Antibody Fv design against a thioredoxin-like protein from Calditrichota

This site asks a binder to cover nonpolar side chains while accommodating the charged and polar groups around them, which are costly to take out of water without a partner. The target is a thioredoxin-like fold domain-containing protein from Calditrichota, and the sequence may represent just one domain of it. A helix rich in glutamate, glutamine and arginine runs through the site, with isoleucine, valine and proline grouped near one end.

Target sequence: MSRKIKAILFTHPTCVGCGESIRRMQQWAEERDDLDFEVMSLAGASGHAQAARWHIHSVPTIIFDNNPRYHIMGIPSKTTFEQMMETVRAARTTGGE

Starting Fv: VH: QVQLQQSRAELARPGASVKMSCKASGYIKTSPFLQWVKQRPGQALEWIGYINPKDGQTKNNQKFKDKATLTADKSSSTAYMQLSSLTSDDSAVYYCARGGRSFLYWGQGTTLTVSS VL: DIVLTQSPAILSVTPGDSVSLSCRASQSNDSDSHWYQQRSHESPRLLITYEFFLGSGIPSRFSGNGSGTDFTLNINSVETEDFGMYFCQQRDSRLITFGGGTKLEIK

The two are predicted to dock like this:
């Protein structure tokens, strides 16, 4: 049984699209059992530091499995989200942990 | 849309136990976290704990560790909370809710009255 | 353990007034703060999530802000359906904590 995929949504208080991205990700996370969803604000110390580490320069941006290679920029569509989930799952199988 | 339907009001005597239910419908029947919340009349919300209905994993607020037992029947998409050794302090409305970090969907509440 | 202190406990207003409700946390907790409304004889409903963002279907007269340990819910031009209880909530290491609530009542 694989551990849950982690998704971190980066936001900012002035971000126009972040509310919609949060609402979508909350709903999709409630529909499944393989996703651990978090929100980090660029206005917070932790979110600012992590965004700098991963070179995140726009919001909303979602990072999957703590790997900035797997990201969605902007408000996610369901199709793009599902494709990313499949991509991350497949990467775990071929690359190990 | 998520719907959470809770069991009917309960009347119990001190020292008894009651078991109330929360049934999920729609696409969230297997969603990972069902939360339980207590509210005495005119009082604040108190978090009791959660259960993951898929695997039965639970976590309780330490205040309710020996008071509330959380179980689930995944075949019926129903979660249960049993309250034991009832006292008048247990008289409250009990809500179930869905969500891991914020609670987006709430049941209608089950009122428990404990009286001698 | 995080303690959430809401103030005032009771706020009496006339429809049309603008109000602010306060929630103070005993520790800083990054943006994981949420607000709920509970009208008389109803279940709670999510108003504000992650300090700033409106819940689904919530009118724009509600807004939230905060930093560090101090969080605010604002209601611009209170309407009659807004009377009831308001609770802040935080999550800390999977533990859920609610504030004591603020009752918004008609003057």
């Amino acid at each position: 049984m694989s551990r849950k995929i982690k998704a971190i949504l980066f936001t900012h208080p002035t971000c126009v699209g972040c509310g919609e991205s949060i609402r979508r990700m909350q709903q999709w996370a409630e529909e499944r059992d393989d996703l651990d969803f978090e929100v980090m604000s660029l206005a917070g110390a932790s979110g600012h530091a992590q965004a700098a580490r991963w070179h995140i320069h726009s919001v909303p941006t979602i990072i999957f499995d703590n790997n900035p290679r797997y990201h969605i920029m902007g408000i996610p569509s369901k199709t793009t989200f599902e494709q990313m989930m499949e991509t991350v799952r497949a990467a775990r199988t071929t690359g190990g942990e | 849309q998520v719907q959470l339907q809770q069991s009917r009001a309960e009347l119990a005597r001190p020292g008894a136990s009651v078991k109330m239910s929360c049934k999920a419908s729609g696409y969230i029947k297997t969603s990972p976290f069902l939360q339980w919340v207590k509210q005495r009349p005119g009082q604040a919300l108190e978090w009791i704990g959660y259960i993951n209905p898929k695997d039965g994993q639970t976590k309780n607020n330490q205040k309710f560790k020996d008071k509330a037992t959380l179980t689930a029947d995944k075949s019926s998409s129903t979660a249960y909370m049993q309250l034991s050794s009832l006292t008048s302090d247990d008289s409250a409305v009990y809500y179930c809710a869905r969500g891991g970090r914020s609670f987006l969907y709430w049941g209608q509440g089950t009122t428990l009255t404990v009286s001698s | 353990d995080i303690v959430l202190t809401q103030s005032p406990a009771i706020l009496s207003v006339t429809p049309g007034d603008s109000v602010s409700l306060s929630c103070r946390a005993s520790q800083s907790n990054d943006s994981d703060s949420h607000w709920y409304q509970q009208r008389s004889h109803e279940s709670p409903r999510l108003l504000i999530t992650y300090e700033f963002f409106l819940g689904s279907g919530i009118p724009s007269r509600f807004s939230g802000n905060g930093s560090g340990t101090d969080f605010t819910l604002n209601i611009n031009s209170v309407e009659t359906e807004d009377f009831g209880m308001y609770f802040c909530q935080q999550r800390d290491s999977r533990l859920i904590t609610f504030g004591g609530g603020t009752k918004l009542e008609i003057k």

Every structure and binding outcome here comes from computation rather than experiment. HC and LC mark the antibody's heavy and light chains, and residues without a chain label belong to the target. Numbering is sequential along each chain shown. Each variant is built on and compared with the parent sequence, the best design up to that point.

In the starting model, the second LC binding loop, CDR-L2, lies against T11, P13, C18, G19, I22 and V39. The HC loops reach Q26, E31, D33, F37 and E38.

1. The swaps are HC S31Q, HC K54H and LC S56T. In the parent sequence, HC K54 rests against D33 and forms a salt bridge with it, while HC S31 grazes E30 and LC S56 grazes R23. The variant is predicted to bind more weakly and is set aside. It has no reliable pose. Histidine is shorter than lysine and mostly neutral, so loss of the D33 charge pair is plausible, though the swaps cannot be separated.

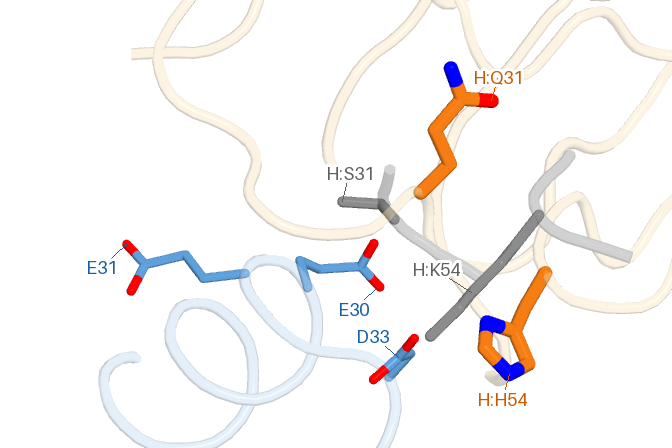
HC K54H and HC S31Q are laid onto the parent pose near E30, E31 and D33, with old side chains gray, new ones orange and target residues blue. These views use one predicted model apiece and draw its polar contacts as dashes; the text goes by what most predictions agree on, which may be fewer bonds.

2. LC D30T, LC S31H and LC L54Y come together. LC D30 lightly touches S46, LC S31 brushes V39 and S41, and the LC L54 backbone hydrogen-bonds to R23. The combination is predicted to destabilize the complex greatly, and the parent sequence stays. The model cannot place the variant with confidence. A backbone bond need not depend on its side chain, so crowding by the new rings is only one possibility.

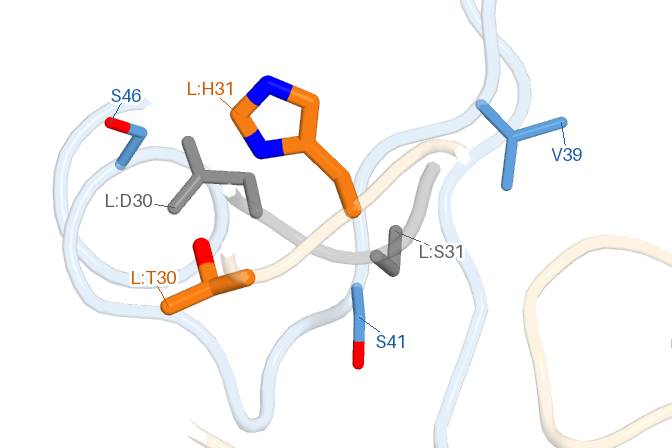
LC S31H and LC D30T are laid onto the parent pose beside V39, S41 and S46.

3. LC Y50L alone replaces a tyrosine that lies against I22 and V39. This swap is predicted to impair binding severely and is dropped. No dependable pose emerges. Leucine is still nonpolar, which suggests that hydrophobicity is insufficient here: the reach and flat face of the ring may be needed to span helix and strand.

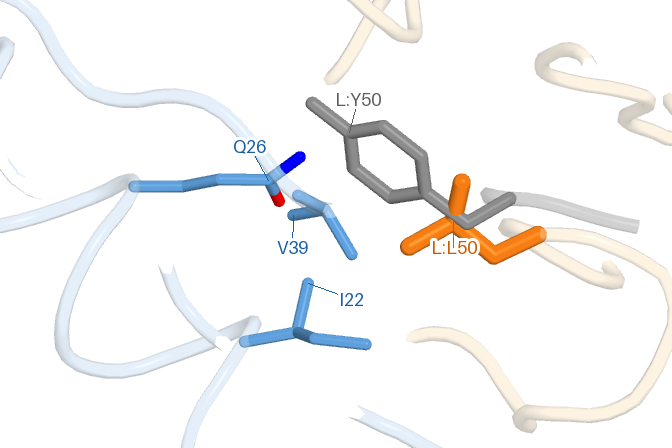
LC Y50L is shown with I22, Q26 and V39.

4. LC T49H changes a framework residue in marginal contact with I22 and Q26. The swap is computed to be unfavorable and is not kept. Its new contacts are uncertain, but an imidazole ring may be too bulky for a position so close to the helix and to LC Y50.

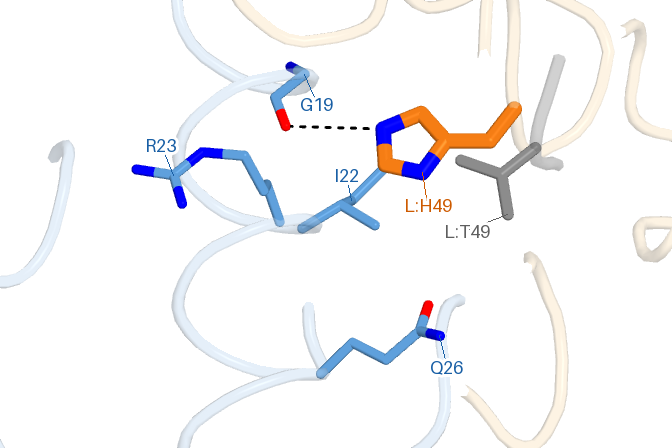
LC T49H is shown with G19, I22, R23 and Q26.

5. This variant carries HC Y27K, HC F33I and LC F53G. HC Y27 leans on E31, HC F33 just reaches K4, and LC F53 nestles among T11, C18, G19 and I22. It is predicted to bind far more weakly, leaving the parent sequence in place. No pose is trustworthy. Glycine would uncover the surface beneath LC F53, a likely cost, although two other aromatic rings disappear at the same time.

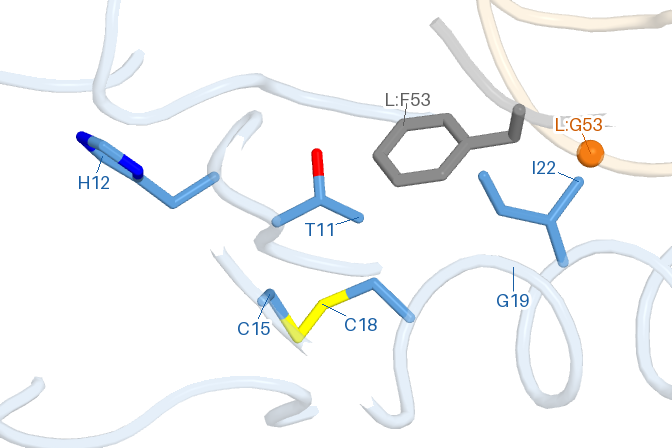
LC F53G is shown with T11, H12, C15, C18, G19 and I22.

6. LC D30Q puts a longer, neutral amide in place of an aspartate that skims S46. Predicted binding is essentially unchanged, and the swap is not carried forward. The glutamine finds no lasting partner, while HC T30 comes to rest against E31. The charge at this peripheral LC position appears to matter little.

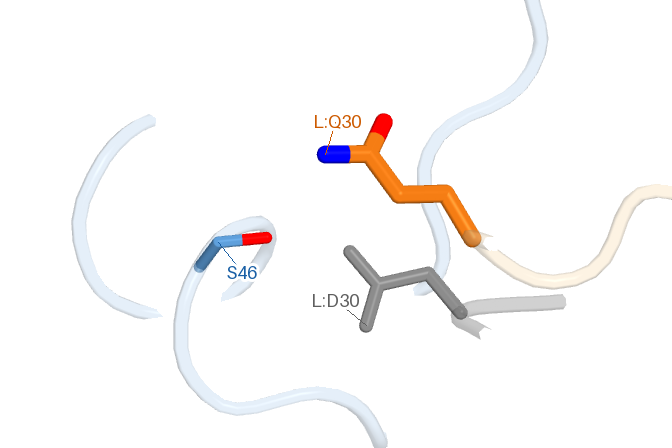
LC D30Q is shown with S46.

7. HC S31Y, HC R101K and HC S102G are combined. HC S31 grazes E30, HC R101 pairs with E38 and hydrogen-bonds to the F37 backbone, and HC S102 hydrogen-bonds to Q26. Together they are predicted to diminish binding sharply, so none is kept. The binding geometry is unresolved. Lysine keeps the charge but lacks arginine's broad hydrogen-bonding edge, and glycine removes a hydroxyl while loosening the loop; either could unsettle CDR-H3.

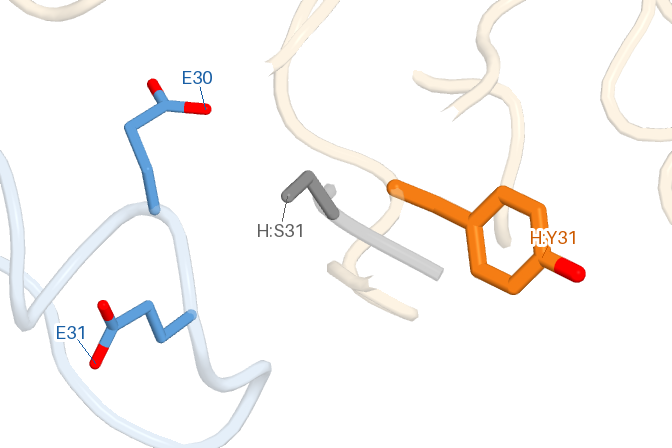
HC S31Y is shown with E30 and E31.

8. HC G99R adds a long, positive side chain where glycine makes glancing contact with E30. It is predicted to destabilize the complex and is discarded. There is no reliable pose to inspect. A nearby acid does not guarantee a salt bridge, and the loop may need glycine's small size or backbone freedom.

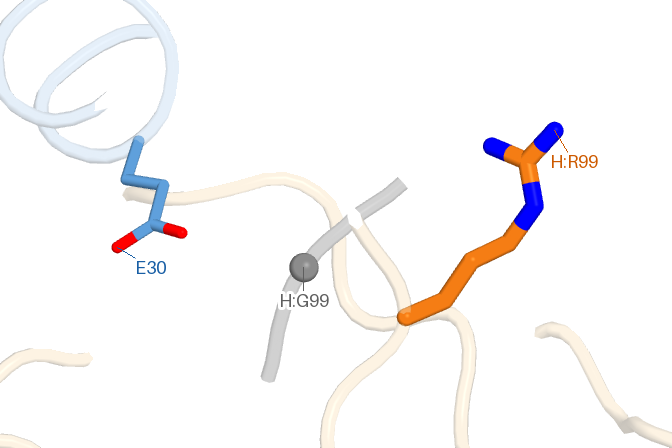
HC G99R is shown with E30.

9. LC G55D adds a carboxylate where glycine makes glancing contact with R23. The variant is predicted to bind far more tightly and becomes the parent sequence. LC D55 lies against R23 and forms a salt bridge with it. The pose shifts: the LC L54 backbone releases R23, HC F33 settles against E30, HC R101 against F37, and the HC S102 backbone bonds to Q26. The gain belongs to this swap, probably through both the charge pair and the reseating of the HC loops.

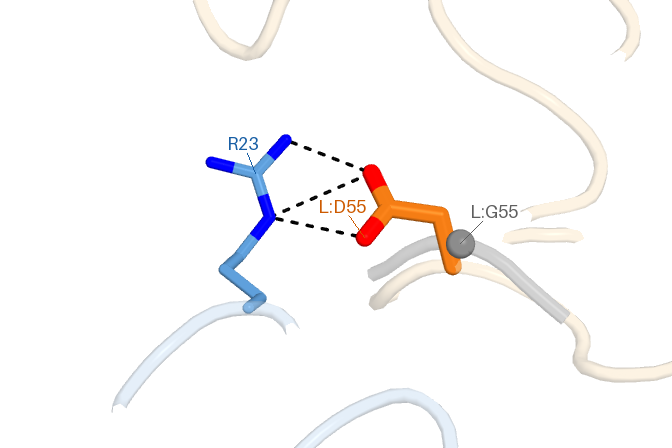
LC G55D is shown with R23, with the old binder laid onto the new pose.

10. The swaps are HC K29G, HC R101K and HC L104D. HC K29 has no steady partner, and HC R101 rests on Q26 and F37 and bonds to the F37 backbone. HC L104 lies along R23, Q26 and Q27, with its backbone bonded to R23. The set is predicted to impair binding and is left behind. HC K101 keeps the F37 contacts and HC G29 stays unengaged, but HC D104 only brushes Q26. Contacts of HC F33 with E30, HC Y105 with Q27 and LC F53 with H12 vanish, despite gains elsewhere at D33, V39 and R23. Losing leucine's cover over the helix is a plausible main cost.

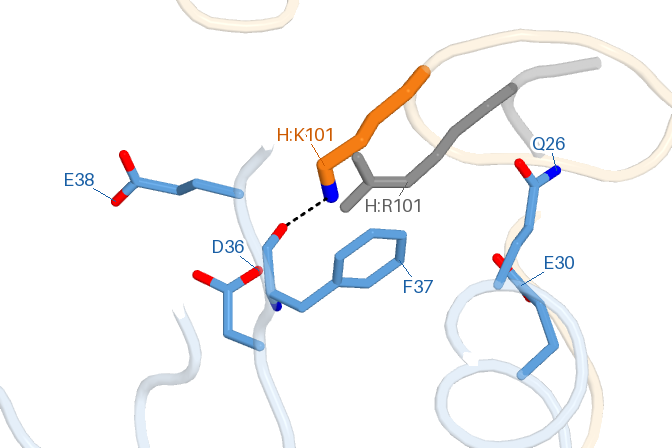
HC R101K is shown with Q26, E30, D36, F37 and E38.

11. This variant combines HC S31Y, HC P32F and HC S102P. HC S31 grazes E30, HC P32 sits against it, and HC S102 bonds to Q26 through both side chain and backbone. The combination is predicted to stabilize the complex, and all three swaps enter the parent sequence. HC F32 makes a backbone-to-backbone hydrogen bond with E30 and covers R32 and D33, while HC Y31 still only grazes E30. HC P102 keeps the backbone bond and presses on Q26. HC Y105 gains packing against Q27, and HC R101 leaves F37. Broader packing seems to outweigh the lost polar contacts, but no swap is isolated.

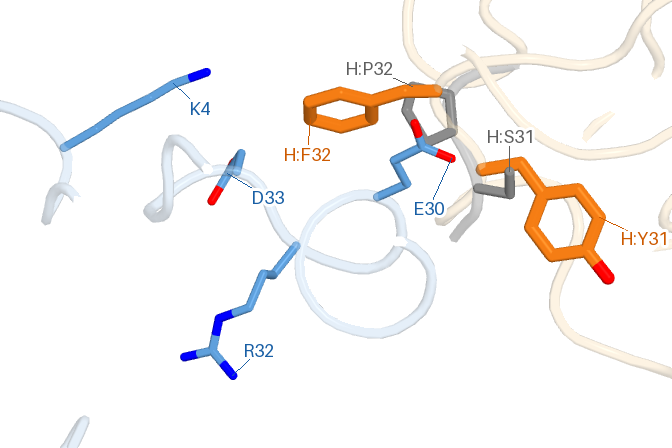
HC P32F and HC S31Y are shown with K4, E30, R32 and D33.

12. LC L95P alters a CDR-L3 residue with no persistent target contact. The swap is computed to be unfavorable, so the leucine stays. Proline makes no steady contact either, yet HC F32 loses its hold on R32 and D33. Local contacts do not explain this; an indirect effect on loop shape or chain pairing is possible.

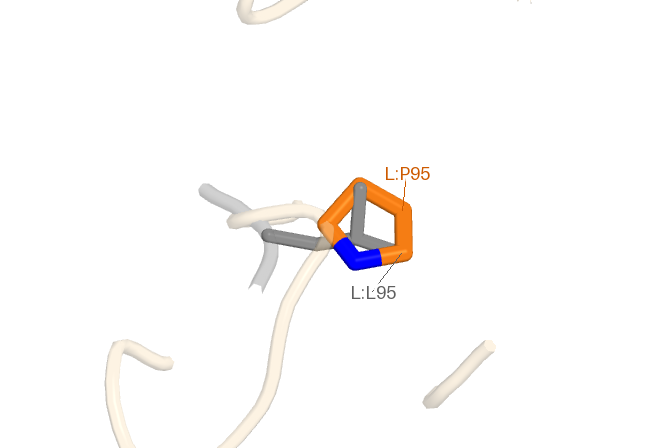
LC L95P is shown with no target residue close enough to be drawn.

13. HC F33A, HC G100V and LC S31V are made together. HC F33 rests on E30, the HC G100 backbone bonds to E30, and LC S31 has no steady partner. This variant is predicted to bind much more weakly and is dropped. HC V100 retains the backbone bond, but neither HC A33 nor LC V31 engages the target. HC R98 trades its salt bridge from E31 to E30, and HC F32 comes off R32 and D33. Thinner packing around the helix end may account for the loss.

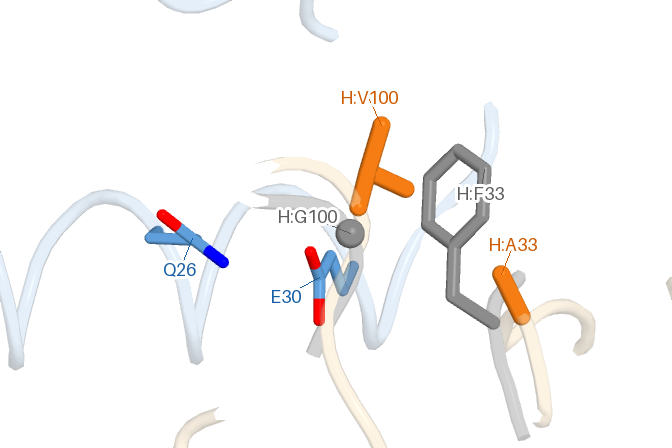
HC G100V and HC F33A are shown with Q26 and E30.

14. LC F53K, LC L54Y and LC S56N all fall in CDR-L2. LC F53 contacts T11, H12, P13, C18 and I22, LC L54 skims G19 and E20, and LC S56 hydrogen-bonds to E20. The swaps are predicted to diminish binding greatly and are not retained. The model settles on no clear pose. Lysine seems a poor match for the largely nonpolar surface under LC F53, consistent with variant 5, though LC L54Y also appears in variant 2 and could share the blame.

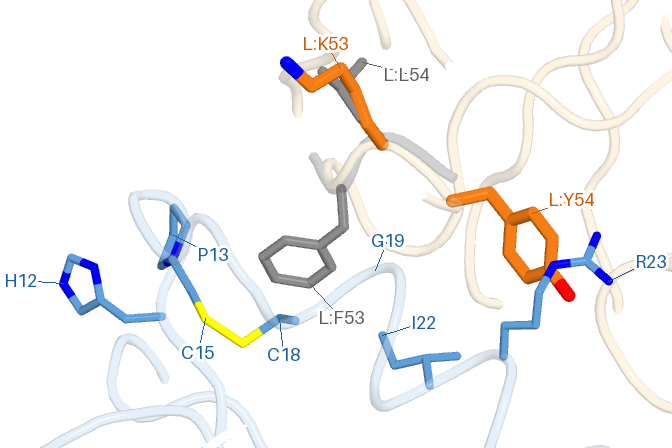
LC F53K and LC L54Y are laid onto the parent pose near H12, P13, C18, I22 and R23.

15. The swaps are HC R101S, HC P102Q and LC Y50M. HC R101 lightly touches Q26 and E30, HC P102 presses on Q26 and bonds to it through the backbone, and LC Y50 spans I22 and V39. The set is computed to be strongly unfavorable, and the parent sequence stands. New contacts cannot be assigned reliably. As in variant 3, a nonaromatic chain replaces LC Y50, which may be enough to explain the result, though the HC swaps could contribute.

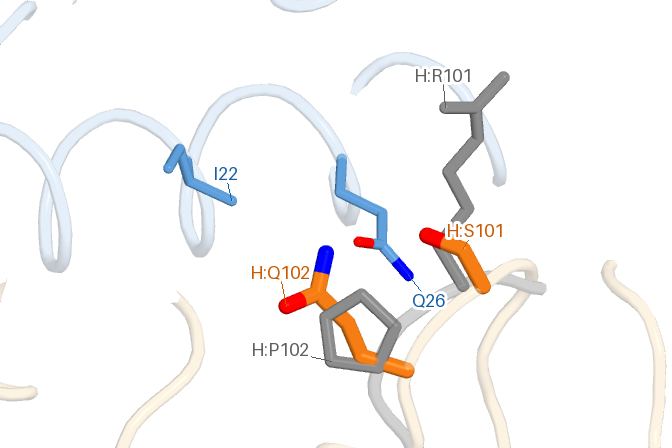
HC P102Q and HC R101S are laid onto the parent pose beside I22 and Q26.

16. HC G100V is made alone, at the glycine whose backbone bonds to E30. It is predicted to impair binding and is set aside. The bond survives, but HC F32 again loses R32 and D33, suggesting that a branched side chain here disturbs the neighboring loop. The penalty is smaller than in variant 13, so the other swaps there probably add to it.

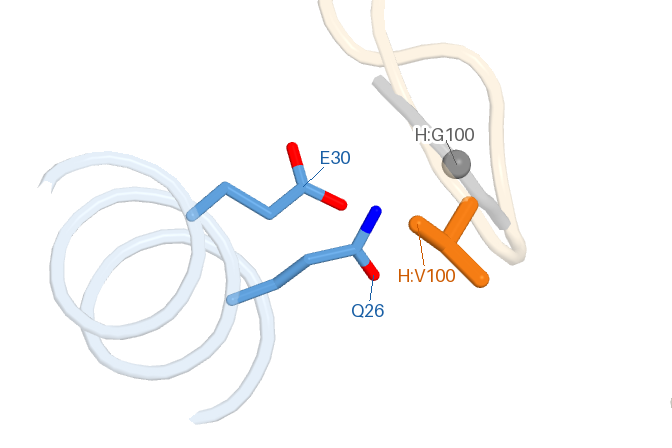
HC G100V is shown with Q26 and E30.

17. HC G100R joins LC F52P and LC D55H. The HC G100 backbone bonds to E30, LC F52 lies on P13, and LC D55 pairs with R23. These swaps are predicted to destabilize the complex and are not kept. In a shifted pose, HC R100 forms a salt bridge with D36, LC P52 still meets P13, and LC H55 only brushes R23 and Q26. HC Y31 reaches K4, HC R98 moves from E31 to E30, and HC F32 leaves R32 and D33. The new contacts apparently fail to repay the lost R23 pairing and loop packing.

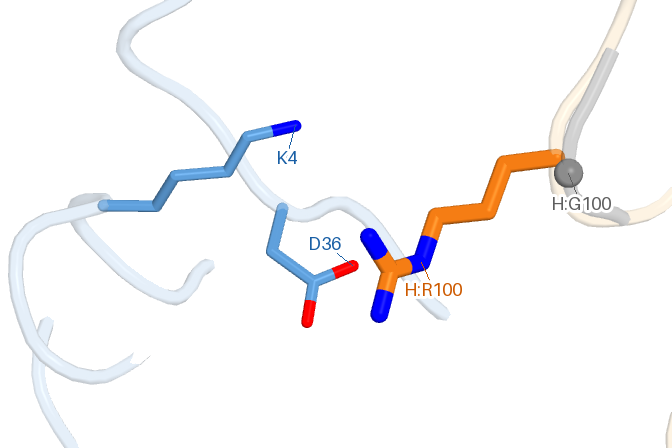
HC G100R is shown with K4 and D36, with the old binder laid onto the new pose.

18. This variant carries HC I28T, HC F33A and HC P102F. HC I28 has no steady partner, HC F33 rests on E30, and HC P102 holds Q26 by packing and a backbone bond. The combination is predicted to boost binding and becomes the parent sequence. HC F102 covers both I22 and Q26, while HC T28 and HC A33 make no lasting contact. HC Y31 now lies on E31, R32 and D33, taking over the latter two from HC F32, and the HC L104 backbone releases R23. Extending a ring onto I22 is a plausible source of the gain, but the swaps are not tested separately.

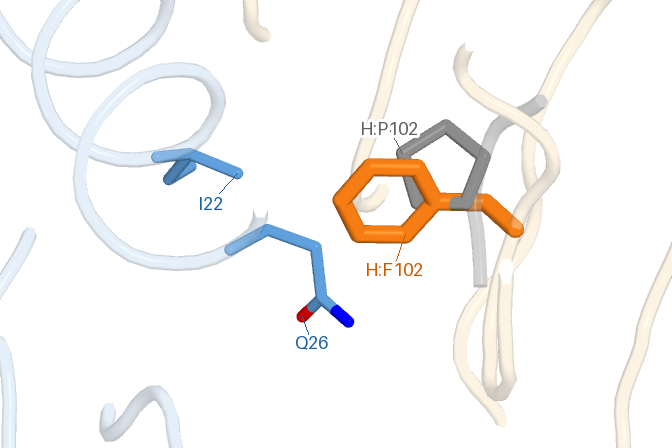
HC P102F is shown with I22 and Q26.

Variant 18 is the best design overall. It has a confidently modelled interface and is predicted to bind far more tightly than the starting Fv. Relative to that start, it carries HC I28T, HC S31Y, HC P32F, HC F33A, HC S102F and LC G55D.

Final Fv: VH: QVQLQQSRAELARPGASVKMSCKASGYTKTYFALQWVKQRPGQALEWIGYINPKDGQTKNNQKFKDKATLTADKSSSTAYMQLSSLTSDDSAVYYCARGGRFFLYWGQGTTLTVSS VL: DIVLTQSPAILSVTPGDSVSLSCRASQSNDSDSHWYQQRSHESPRLLITYEFFLDSGIPSRFSGNGSGTDFTLNINSVETEDFGMYFCQQRDSRLITFGGGTKLEIK

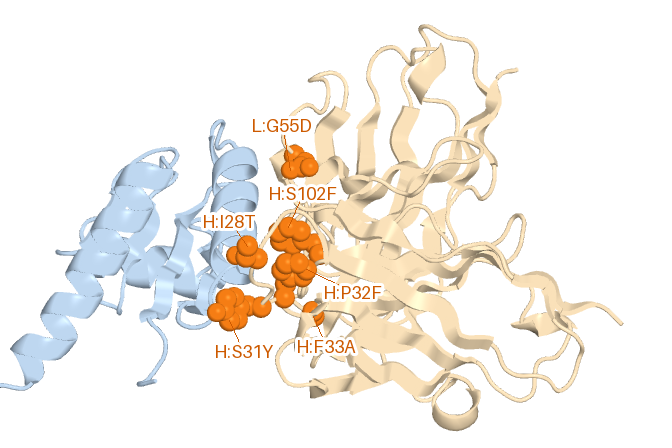
The whole final complex is shown with the target pale blue, the binder pale orange and side chains that differ from the start as orange spheres.

The predictions favor aromatic cover over the target's nonpolar patch: LC Y50 across I22 and V39, LC F52 on P13, LC F53 among T11, H12, P13, C18 and I22, and HC F102 on I22 and Q26. The evidence for needing a ring is cleanest at LC Y50. Beyond the helix, they favor an aromatic side chain from HC position 31 or 32 against R32 and D33, since every variant that loses this packing without replacement is predicted to bind more weakly.

They also favor well-placed polar partners, above all an aspartate at LC position 55 facing R23. In the final model, HC R98 pairs with E30 and E31, and HC K54 with D33. LC S56 hydrogen-bonds to E20, HC Y105 to Q27 and HC R101 to the F37 backbone, while HC L104 supplies a nonpolar side chain along the helix. None of these supporting residues is tested alone.

Single swaps argue against leucine at LC Y50, added bulk at LC T49, HC G99 or HC G100, and proline at LC L95. Combined swaps caution, less directly, against removing the LC F53 ring or putting a charge there or at HC L104. Although the site is rich in acids, the predictions give no support to adding arginine simply because one is nearby.